A phenylalanine on a short helix marks this site on a 2Fe-2S ferredoxin-type domain-containing protein from Gammaproteobacteria. The binder is an antibody Fv. All structures here are modelled, and every effect on binding is a prediction, not a measurement.

Target sequence: MITLTFVQPDDSRREIQAPLGANLMEVAVANGVDGILADCGGNLVCGTCHVVVPEAFQALLPEQSEMERDMLECVPHPQPNTRLCCQITLQAAHDGLELRVPLAQR

Starting heavy and light chains: VH: EVKLEESGGGLVQPGGSMKLSCAASGFDSSILKFDWVRQSPEKGLEWVAEIRTKTRNYAIHYAESVKGRFTVSRDDSKSSVYLQMNSLRAEDTGIYYCSGQVNVYWGQGTLVTVSA VL: QVVLTQSPGIMSASPGEKVTITCSASSSDIEIYWFQQKPGTSPKLWIYSTSNLVSGVPARFRGSGSGTSYSLTISRMEAEDAATYYCQQRGDSSVTFGGGTKLEIK

The predicted pose of the binder on its target:
Amino acid sequence: MITLTFVQPDDSRREIQAPLGANLMEVAVANGVDGILADCGGNLVCGTCHVVVPEAFQALLPEQSEMERDMLECVPHPQPNTRLCCQITLQAAHDGLELRVPLAQR
Amino acid sequence: EVKLEESGGGLVQPGGSMKLSCAASGFDSSILKFDWVRQSPEKGLEWVAEIRTKTRNYAIHYAESVKGRFTVSRDDSKSSVYLQMNSLRAEDTGIYYCSGQVNVYWGQGTLVTVSA
Amino acid sequence: QVVLTQSPGIMSASPGEKVTITCSASSSDIEIYWFQQKPGTSPKLWIYSTSNLVSGVPARFRGSGSGTSYSLTISRMEAEDAATYYCQQRGDSSVTFGGGTKLEIK
């Protein structure tokens, strides 16, 4: 099990426990994280599971595919530090990961 | 850019005490867990201690070789991590690194020499 | 406490040669991290959670293994790969390093 924190736009924090190997989007949805919509269910045809990842964690995330980069350019407020939750498989190195939920998914 | 800078090393006699500091900059260090790792020619890299974040209640773990003698702490308002070392032994000699988030980030290290 | 034994302690390789460095553990069900260190510098995390390359690590590197046997492989040695490599195990309350493998260019 690892601990994740989702930080809402109002700075409220939600701590969630997740098993190793879990999909980050599925963990967020299963725990009812507000602002993670996951319209396409992780099929990389929407951006509604995007989050802002602090620079401090970027080295431990998988490389973005061209499809992920293209999709992230279509979110309401594109930023260089965004990732799609559905593209992240949780590992021990991600323990303590803090993820900021953007103001809007659509 | 993430930066870690250790300070406080030097020469100390066996049985003495010393406090190391690690200053973090370029990011919000309060969201990261930190380790102290030391290095010597005899033992190579050796993990010393870990301190977790506030959301993990600042949980602390020590290597058996230092348990009871070393105390790790952090002050998030100062973006700093500390290692208080007591009852120092010759085998504690080495370069001490401050390291963040499963050893992704490393400082340049500070030399601690324990010698009579 | 998990003991990690690296082999070999020192090796040389010519440019283009395949390199394999091994890390044997006294216990199973562990995750292995690999670090690269060049003289006069701090260690760098190179591979995390057994097989994941840190962002920016060249694709010629590979981590693999399971149980008590793990390896770091370079498909084609390059001069810049000459360094000391350490394996590391992270447990619930302890972390251990292997003794290191010094890799030299011929």

Numbering runs sequentially along each chain. Antibody residues are marked heavy or light, and all others belong to the target. Each mutant is made from the running best, initially the starting design, and compared with it.

Could light Y48S boost affinity for the target? Prediction: no, it likely reduces binding. Light Tyr48, a framework residue, packs on Leu60 and Ala93 and hydrogen-bonds to the Leu60 backbone. Serine keeps a hydroxyl but probably lacks the reach and surface for either job, and the mutant has no reliable pose.

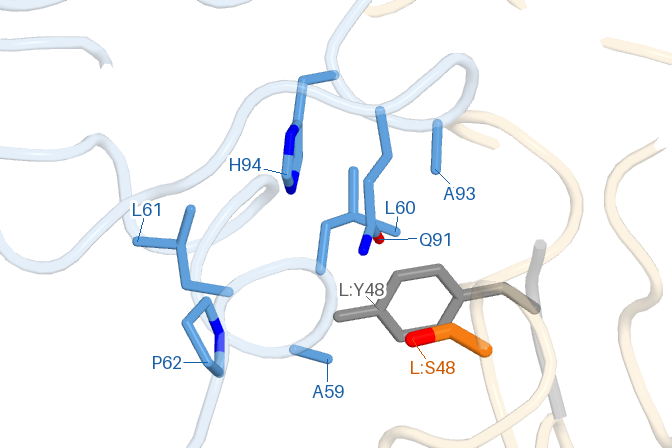
Light Y48S near target Leu60 and Ala93, with the old side chain gray, the new one orange and target residues blue. Here and below, any dashes link polar atoms that lie close in one sampled model; the text goes by what most predictions agree on, which may be fewer bonds.

Does heavy I31V make a better or a worse binder? Prediction: a worse one. Heavy Ile31 in CDR-H1 rests against Pro54, Phe57 and Glu98. Valine is one carbon shorter and may underfill that patch, though the mutant's placement is too uncertain to tell.

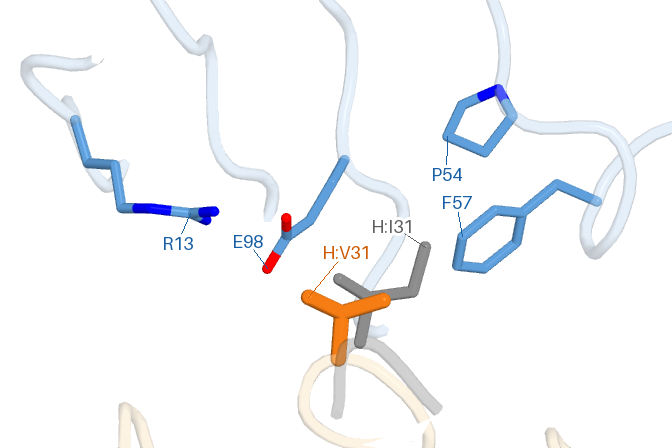
Heavy I31V, laid onto the earlier design's pose, near target Pro54, Phe57 and Glu98.

Is heavy V104F a good or a bad idea for binding? Prediction: a bad idea; binding drops. Heavy Val104 in CDR-H3 packs on Leu60. Phenylalanine is also hydrophobic, but the complex can no longer be modelled with confidence, which suggests too little room for a ring.

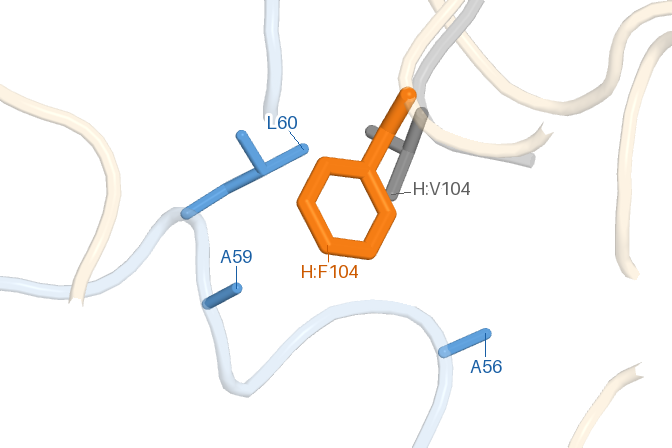
Heavy V104F near target Ala56, Ala59 and Leu60.

Could heavy L32I + light S55R strengthen binding? Prediction: yes, it likely does. Light Arg55 in CDR-L2 keeps the serine's packing and backbone hydrogen bond with Ala59, and its long side chain adds a hydrogen bond to Gln58. In CDR-H1, heavy Leu32 packs on Ala56 and Phe57, whereas isoleucine only grazes Ala56 in this model. This mutant cannot divide the credit, and both mutations enter the running best.

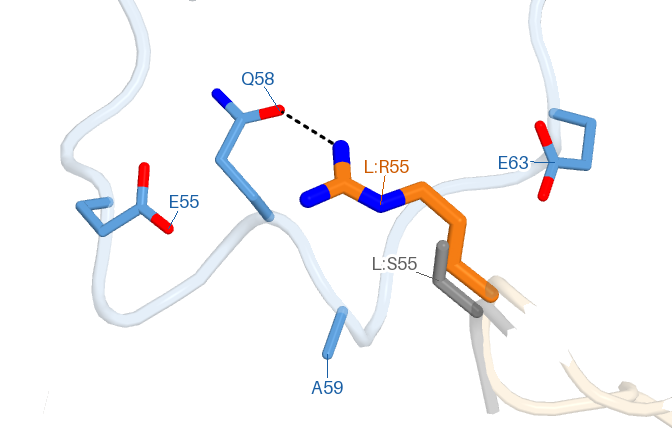
Light S55R near target Gln58, Ala59 and Glu63.

Is the binder better or worse with heavy F27R + heavy Y105L? Prediction: much worse. Heavy Phe27 in CDR-H1 brushes Ala56, while heavy Tyr105 in CDR-H3 packs on it and hydrogen-bonds to the Glu55 and Ala56 backbone. Leucine's side chain cannot form such bonds, and arginine brings charge beside a nonpolar residue. No dependable pose emerges, and either mutation could be responsible.

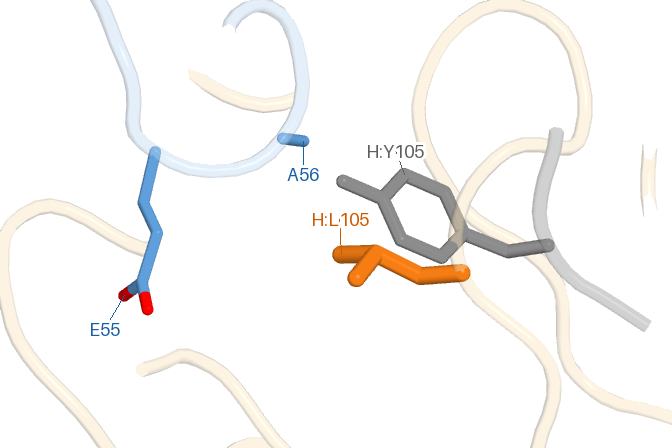
Heavy Y105L near target Glu55 and Ala56.

Heavy Y105H: good or bad for binding? Prediction: good; affinity rises. Histidine gives up the tyrosine's bond to Glu55 but still packs on Ala56 and hydrogen-bonds to its backbone. Heavy Phe27 now packs on Ala56 too. A smaller polar ring may let both residues settle against the helix. This becomes the running best.

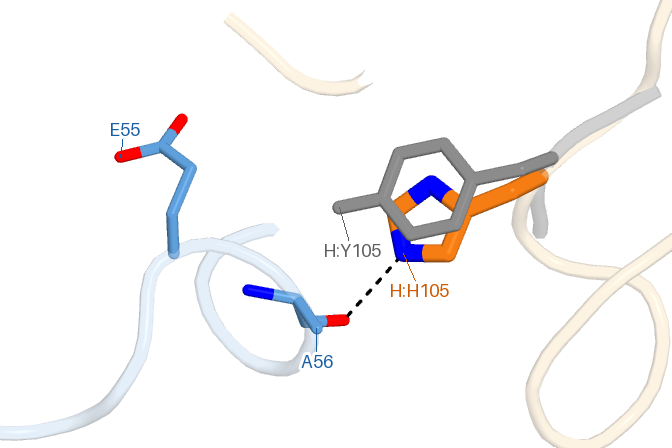
Heavy Y105H beside target Glu55 and Ala56.

Could heavy R52K + heavy T55N raise affinity? Prediction: no, binding likely stays level. In CDR-H2, heavy Arg52 has only a faint contact with Asp95 in the running best, and lysine makes no lasting one. Heavy Asn55 hydrogen-bonds to Glu15, which threonine merely skims. The changes may cancel or may both matter little, and neither is kept.

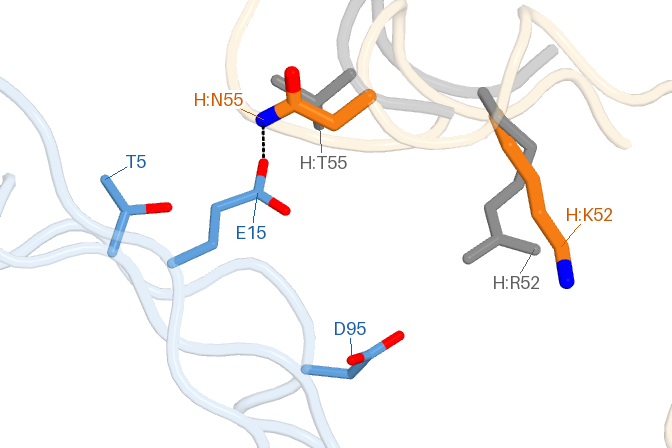
Heavy R52K + heavy T55N near target Thr5, Glu15 and Asp95.

Does light Y48N give a better or a worse binder? Prediction: a far worse one, with no trustworthy pose. Asparagine can form hydrogen bonds but, like serine, has no ring to lay against Leu60 and Ala93. Together the two mutants suggest that polarity alone cannot replace the tyrosine's size and reach.

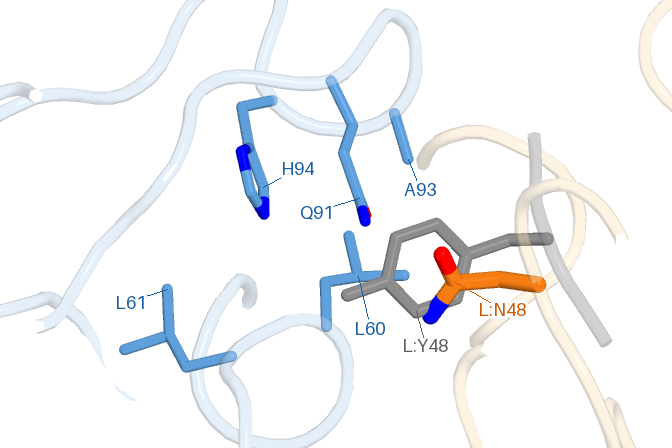
Light Y48N near target Leu60, Gln91 and Ala93.

Is heavy K33Y a good or a bad move? Prediction: a good one; affinity rises. Neither lysine nor tyrosine at this CDR-H1 position touches the target consistently, but heavy Val102 in CDR-H3 gains packing on Leu60. The effect is probably indirect, perhaps through the ring supporting the neighbouring loop. The mutation joins the running best.

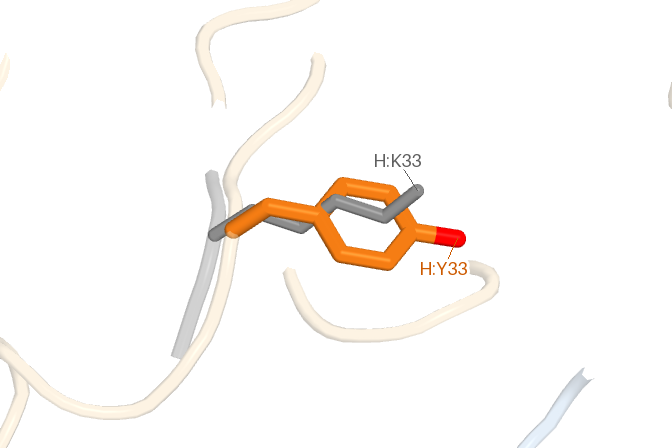
Heavy K33Y, with no target residue close enough to be drawn.

Could heavy F27V + heavy I32D tighten binding? Prediction: no, it likely weakens it greatly. Valine loses heavy Phe27's packing on Ala56. Heavy Ile32 lies against Phe57 in the running best, whereas aspartate meets Gly96 instead. Heavy Ile31 also loses Pro54, Phe57 and Glu98, although heavy Ser30 picks up Pro54. A smaller side chain and a new charge seem, between them, to unseat CDR-H1 from a largely nonpolar patch.

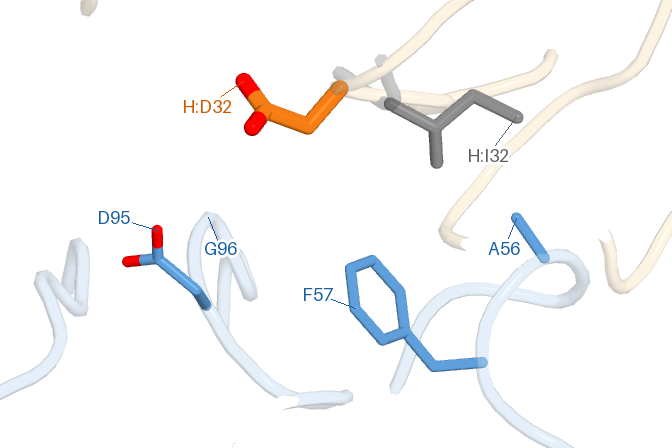
Heavy I32D near target Phe57, Asp95 and Gly96.

Does heavy R52K + heavy T53S leave a better or a worse binder? Prediction: a better one. Heavy Arg52 forms a salt bridge with Asp95 in the running best, and lysine loses it. Neither threonine nor serine at heavy position 53 holds a target contact, and heavy Asp28 comes close to the like-charged Glu98. These contacts do not explain the gain. Both mutations are carried forward.

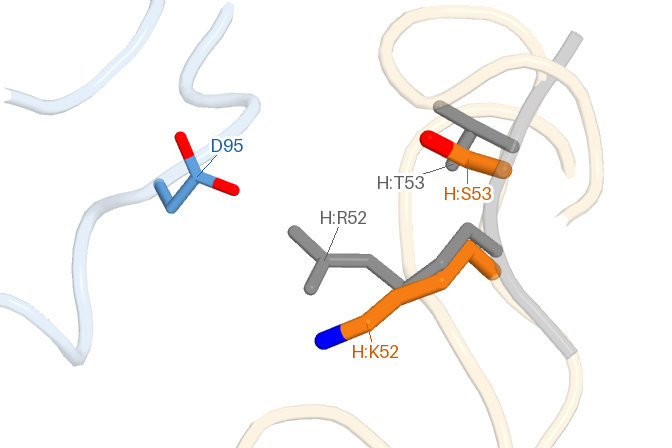
Heavy R52K + heavy T53S near target Asp95.

Light R55S: good or bad for binding? Prediction: neither; binding holds steady. Returning to serine gives up the arginine's packing on Gln58 and Glu63 but preserves the packing and backbone hydrogen bond with Ala59. The long, charged side chain thus seems dispensable here, though the running best retains it.

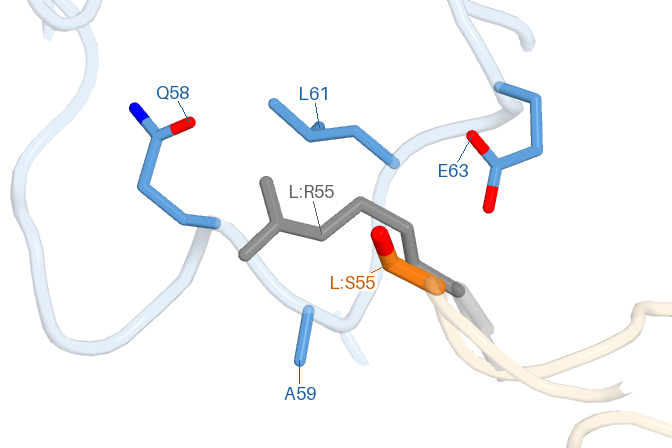
Light R55S near target Gln58, Ala59 and Glu63.

Could light R55Y boost affinity? Prediction: no, it likely stays about the same. Tyrosine packs on Ala59 and Glu63 and keeps the backbone bond to Ala59, while the Gln58 contact and light Gly56's backbone hydrogen bond to Glu63 disappear. Three very different side chains fare alike, plausibly because the shared bond uses the main chain. Arginine stays.

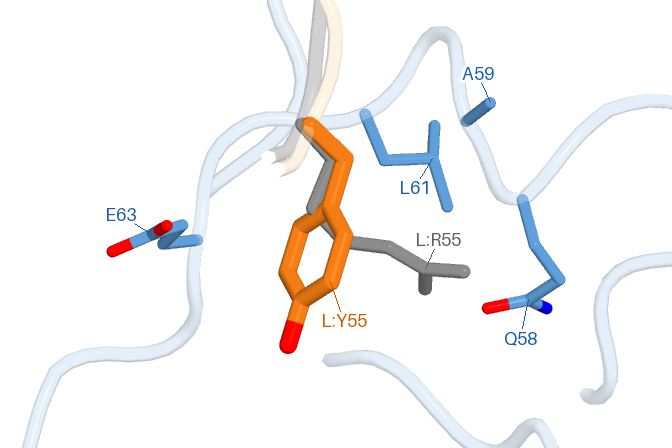
Light R55Y near target Gln58, Ala59 and Glu63.

Is the binder better or worse with heavy I32L + heavy V104A? Prediction: far worse. Leucine adds Ala56 to the isoleucine's Phe57 contact, and alanine still reaches Leu60 as valine does. Heavy Val2 gains Ala56 and heavy Tyr33 hydrogen-bonds to Asp95, but heavy Phe27 loses Ala56. Leucine may crowd out that ring, though the contacts hardly account for so large a drop. The pair is discarded.

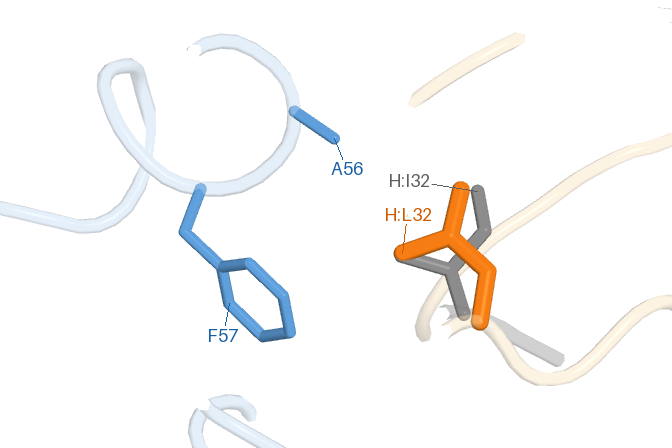
Heavy I32L beside target Ala56 and Phe57.

Is heavy V104A alone a good or a bad idea? Prediction: neither; affinity is roughly unchanged. Alanine keeps the packing on Leu60, so this position appears to accept small nonpolar side chains while resisting phenylalanine. The previous loss therefore points to heavy I32L, by itself or in combination with the alanine. Valine remains in the running best.

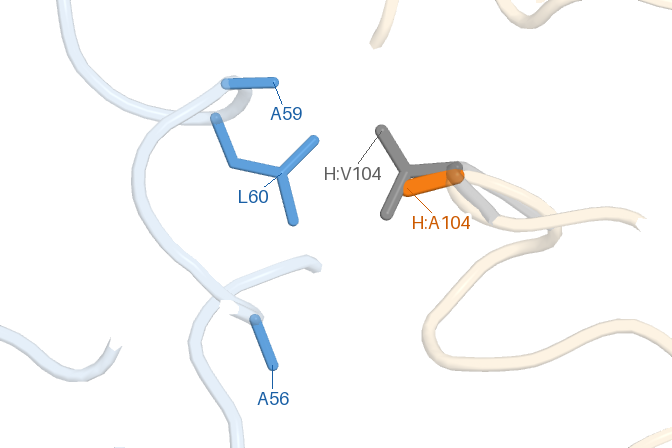
Heavy V104A near target Ala56, Ala59 and Leu60.

Could light Y33W + light S49N improve binding? Prediction: no, it likely reduces it sharply. Light Tyr33 in CDR-L1 just grazes Ala92 and Ala93, and light Ser49 in CDR-L2 packs on Gln91. Both replacements are larger and might crowd this stretch, but the mutant finds no convincing pose and their effects cannot be separated.

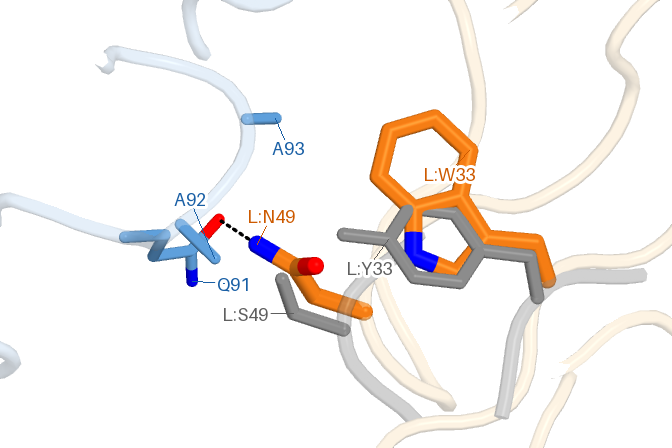
Light Y33W + light S49N near target Gln91, Ala92 and Ala93.

Does heavy I31Y make a better or a worse binder? Prediction: a worse one. Tyrosine packs on Pro54, Phe57 and Glu98, just as isoleucine does, so the contacts alone do not explain the decline. Since the smaller valine also loses ground, the patch probably favors isoleucine's particular size and shape.

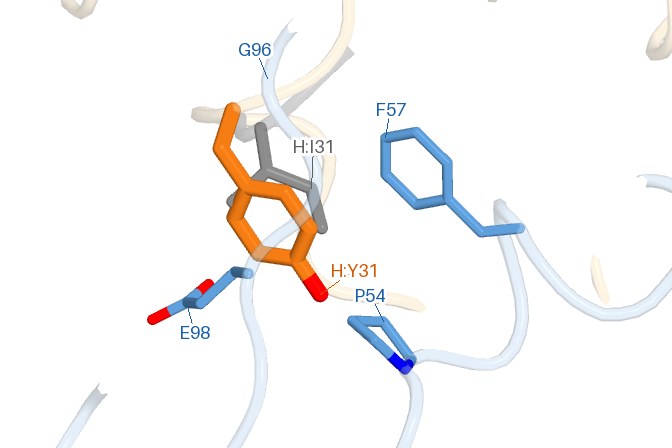
Heavy I31Y near target Pro54, Phe57 and Glu98.

Heavy I31V + light Y33K: good or bad for binding? Prediction: bad; binding falls steeply. Valine again shortens the side chain facing Pro54, Phe57 and Glu98, while lysine replaces the ring beside Ala92 and Ala93 with a flexible, charged chain. The pose is unresolved. Heavy I31V is unfavorable alone in the starting design, so the lysine's share is uncertain.

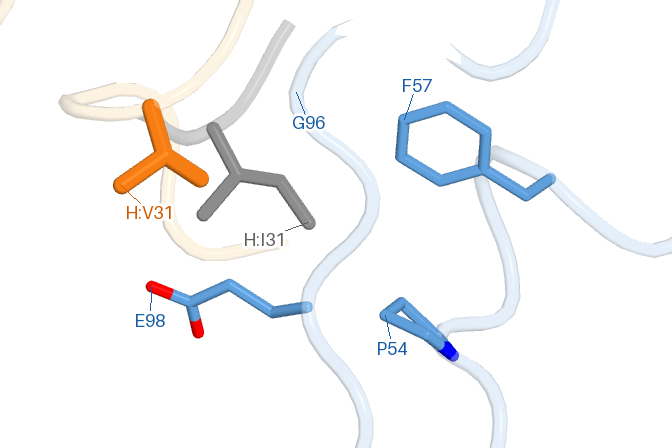
Heavy I31V, laid onto the earlier design's pose, near target Pro54, Phe57 and Glu98.

The overall best design carries heavy L32I + heavy K33Y + heavy R52K + heavy T53S + heavy Y105H + light S55R. It is predicted to bind far better than the starting design, with a confidently modelled interface.

Final heavy and light chains: VH: EVKLEESGGGLVQPGGSMKLSCAASGFDSSIIYFDWVRQSPEKGLEWVAEIKSKTRNYAIHYAESVKGRFTVSRDDSKSSVYLQMNSLRAEDTGIYYCSGQVNVHWGQGTLVTVSA VL: QVVLTQSPGIMSASPGEKVTITCSASSSDIEIYWFQQKPGTSPKLWIYSTSNLVRGVPARFRGSGSGTSYSLTISRMEAEDAATYYCQQRGDSSVTFGGGTKLEIK

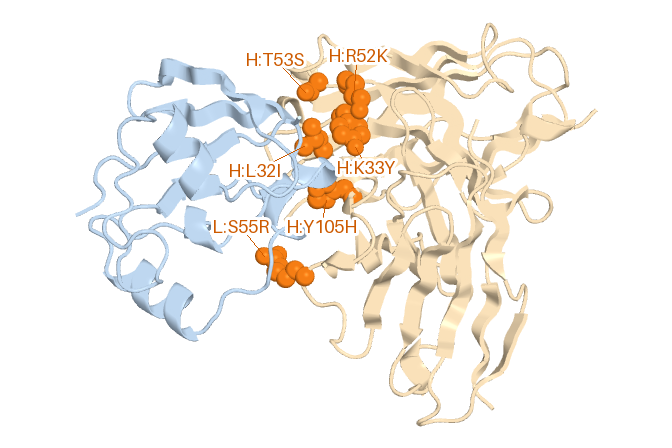
The whole final complex, with the target pale blue, the binder pale orange and side chains that differ from the start as orange spheres.

For this target, the predictions favor closely fitted nonpolar packing, supported by hydrogen bonds to its backbone. Around Pro54, Ala56 and Phe57, that means isoleucine at heavy positions 31 and 32 and a compact, hydrogen-bonding ring at heavy 105. Heavy Phe27 also packs there, though it is only ever changed alongside another residue. Around Leu60 and Ala93, they favor tyrosine at light 48 and a small nonpolar side chain at heavy 104.

Heavy Gln101 bonds to the Ala93 and Asp95 backbone, heavy Val102 packs on Leu60 and Ala93, and heavy Arg56 pairs with Asp95, but no mutant tests them. Light position 55 accepts serine, arginine or tyrosine. Residues without direct contact can count too, as heavy Tyr33 suggests.

The predictions argue against small polar residues at light 48, a bulky ring at heavy 104, and shrinking or enlarging heavy Ile31. Paired mutations also counsel caution with charge at heavy 27 or 32, leucine at heavy 32 or 105, and changes to light Tyr33 or light Ser49. Throughout, fit appears to matter more than the number of contacts.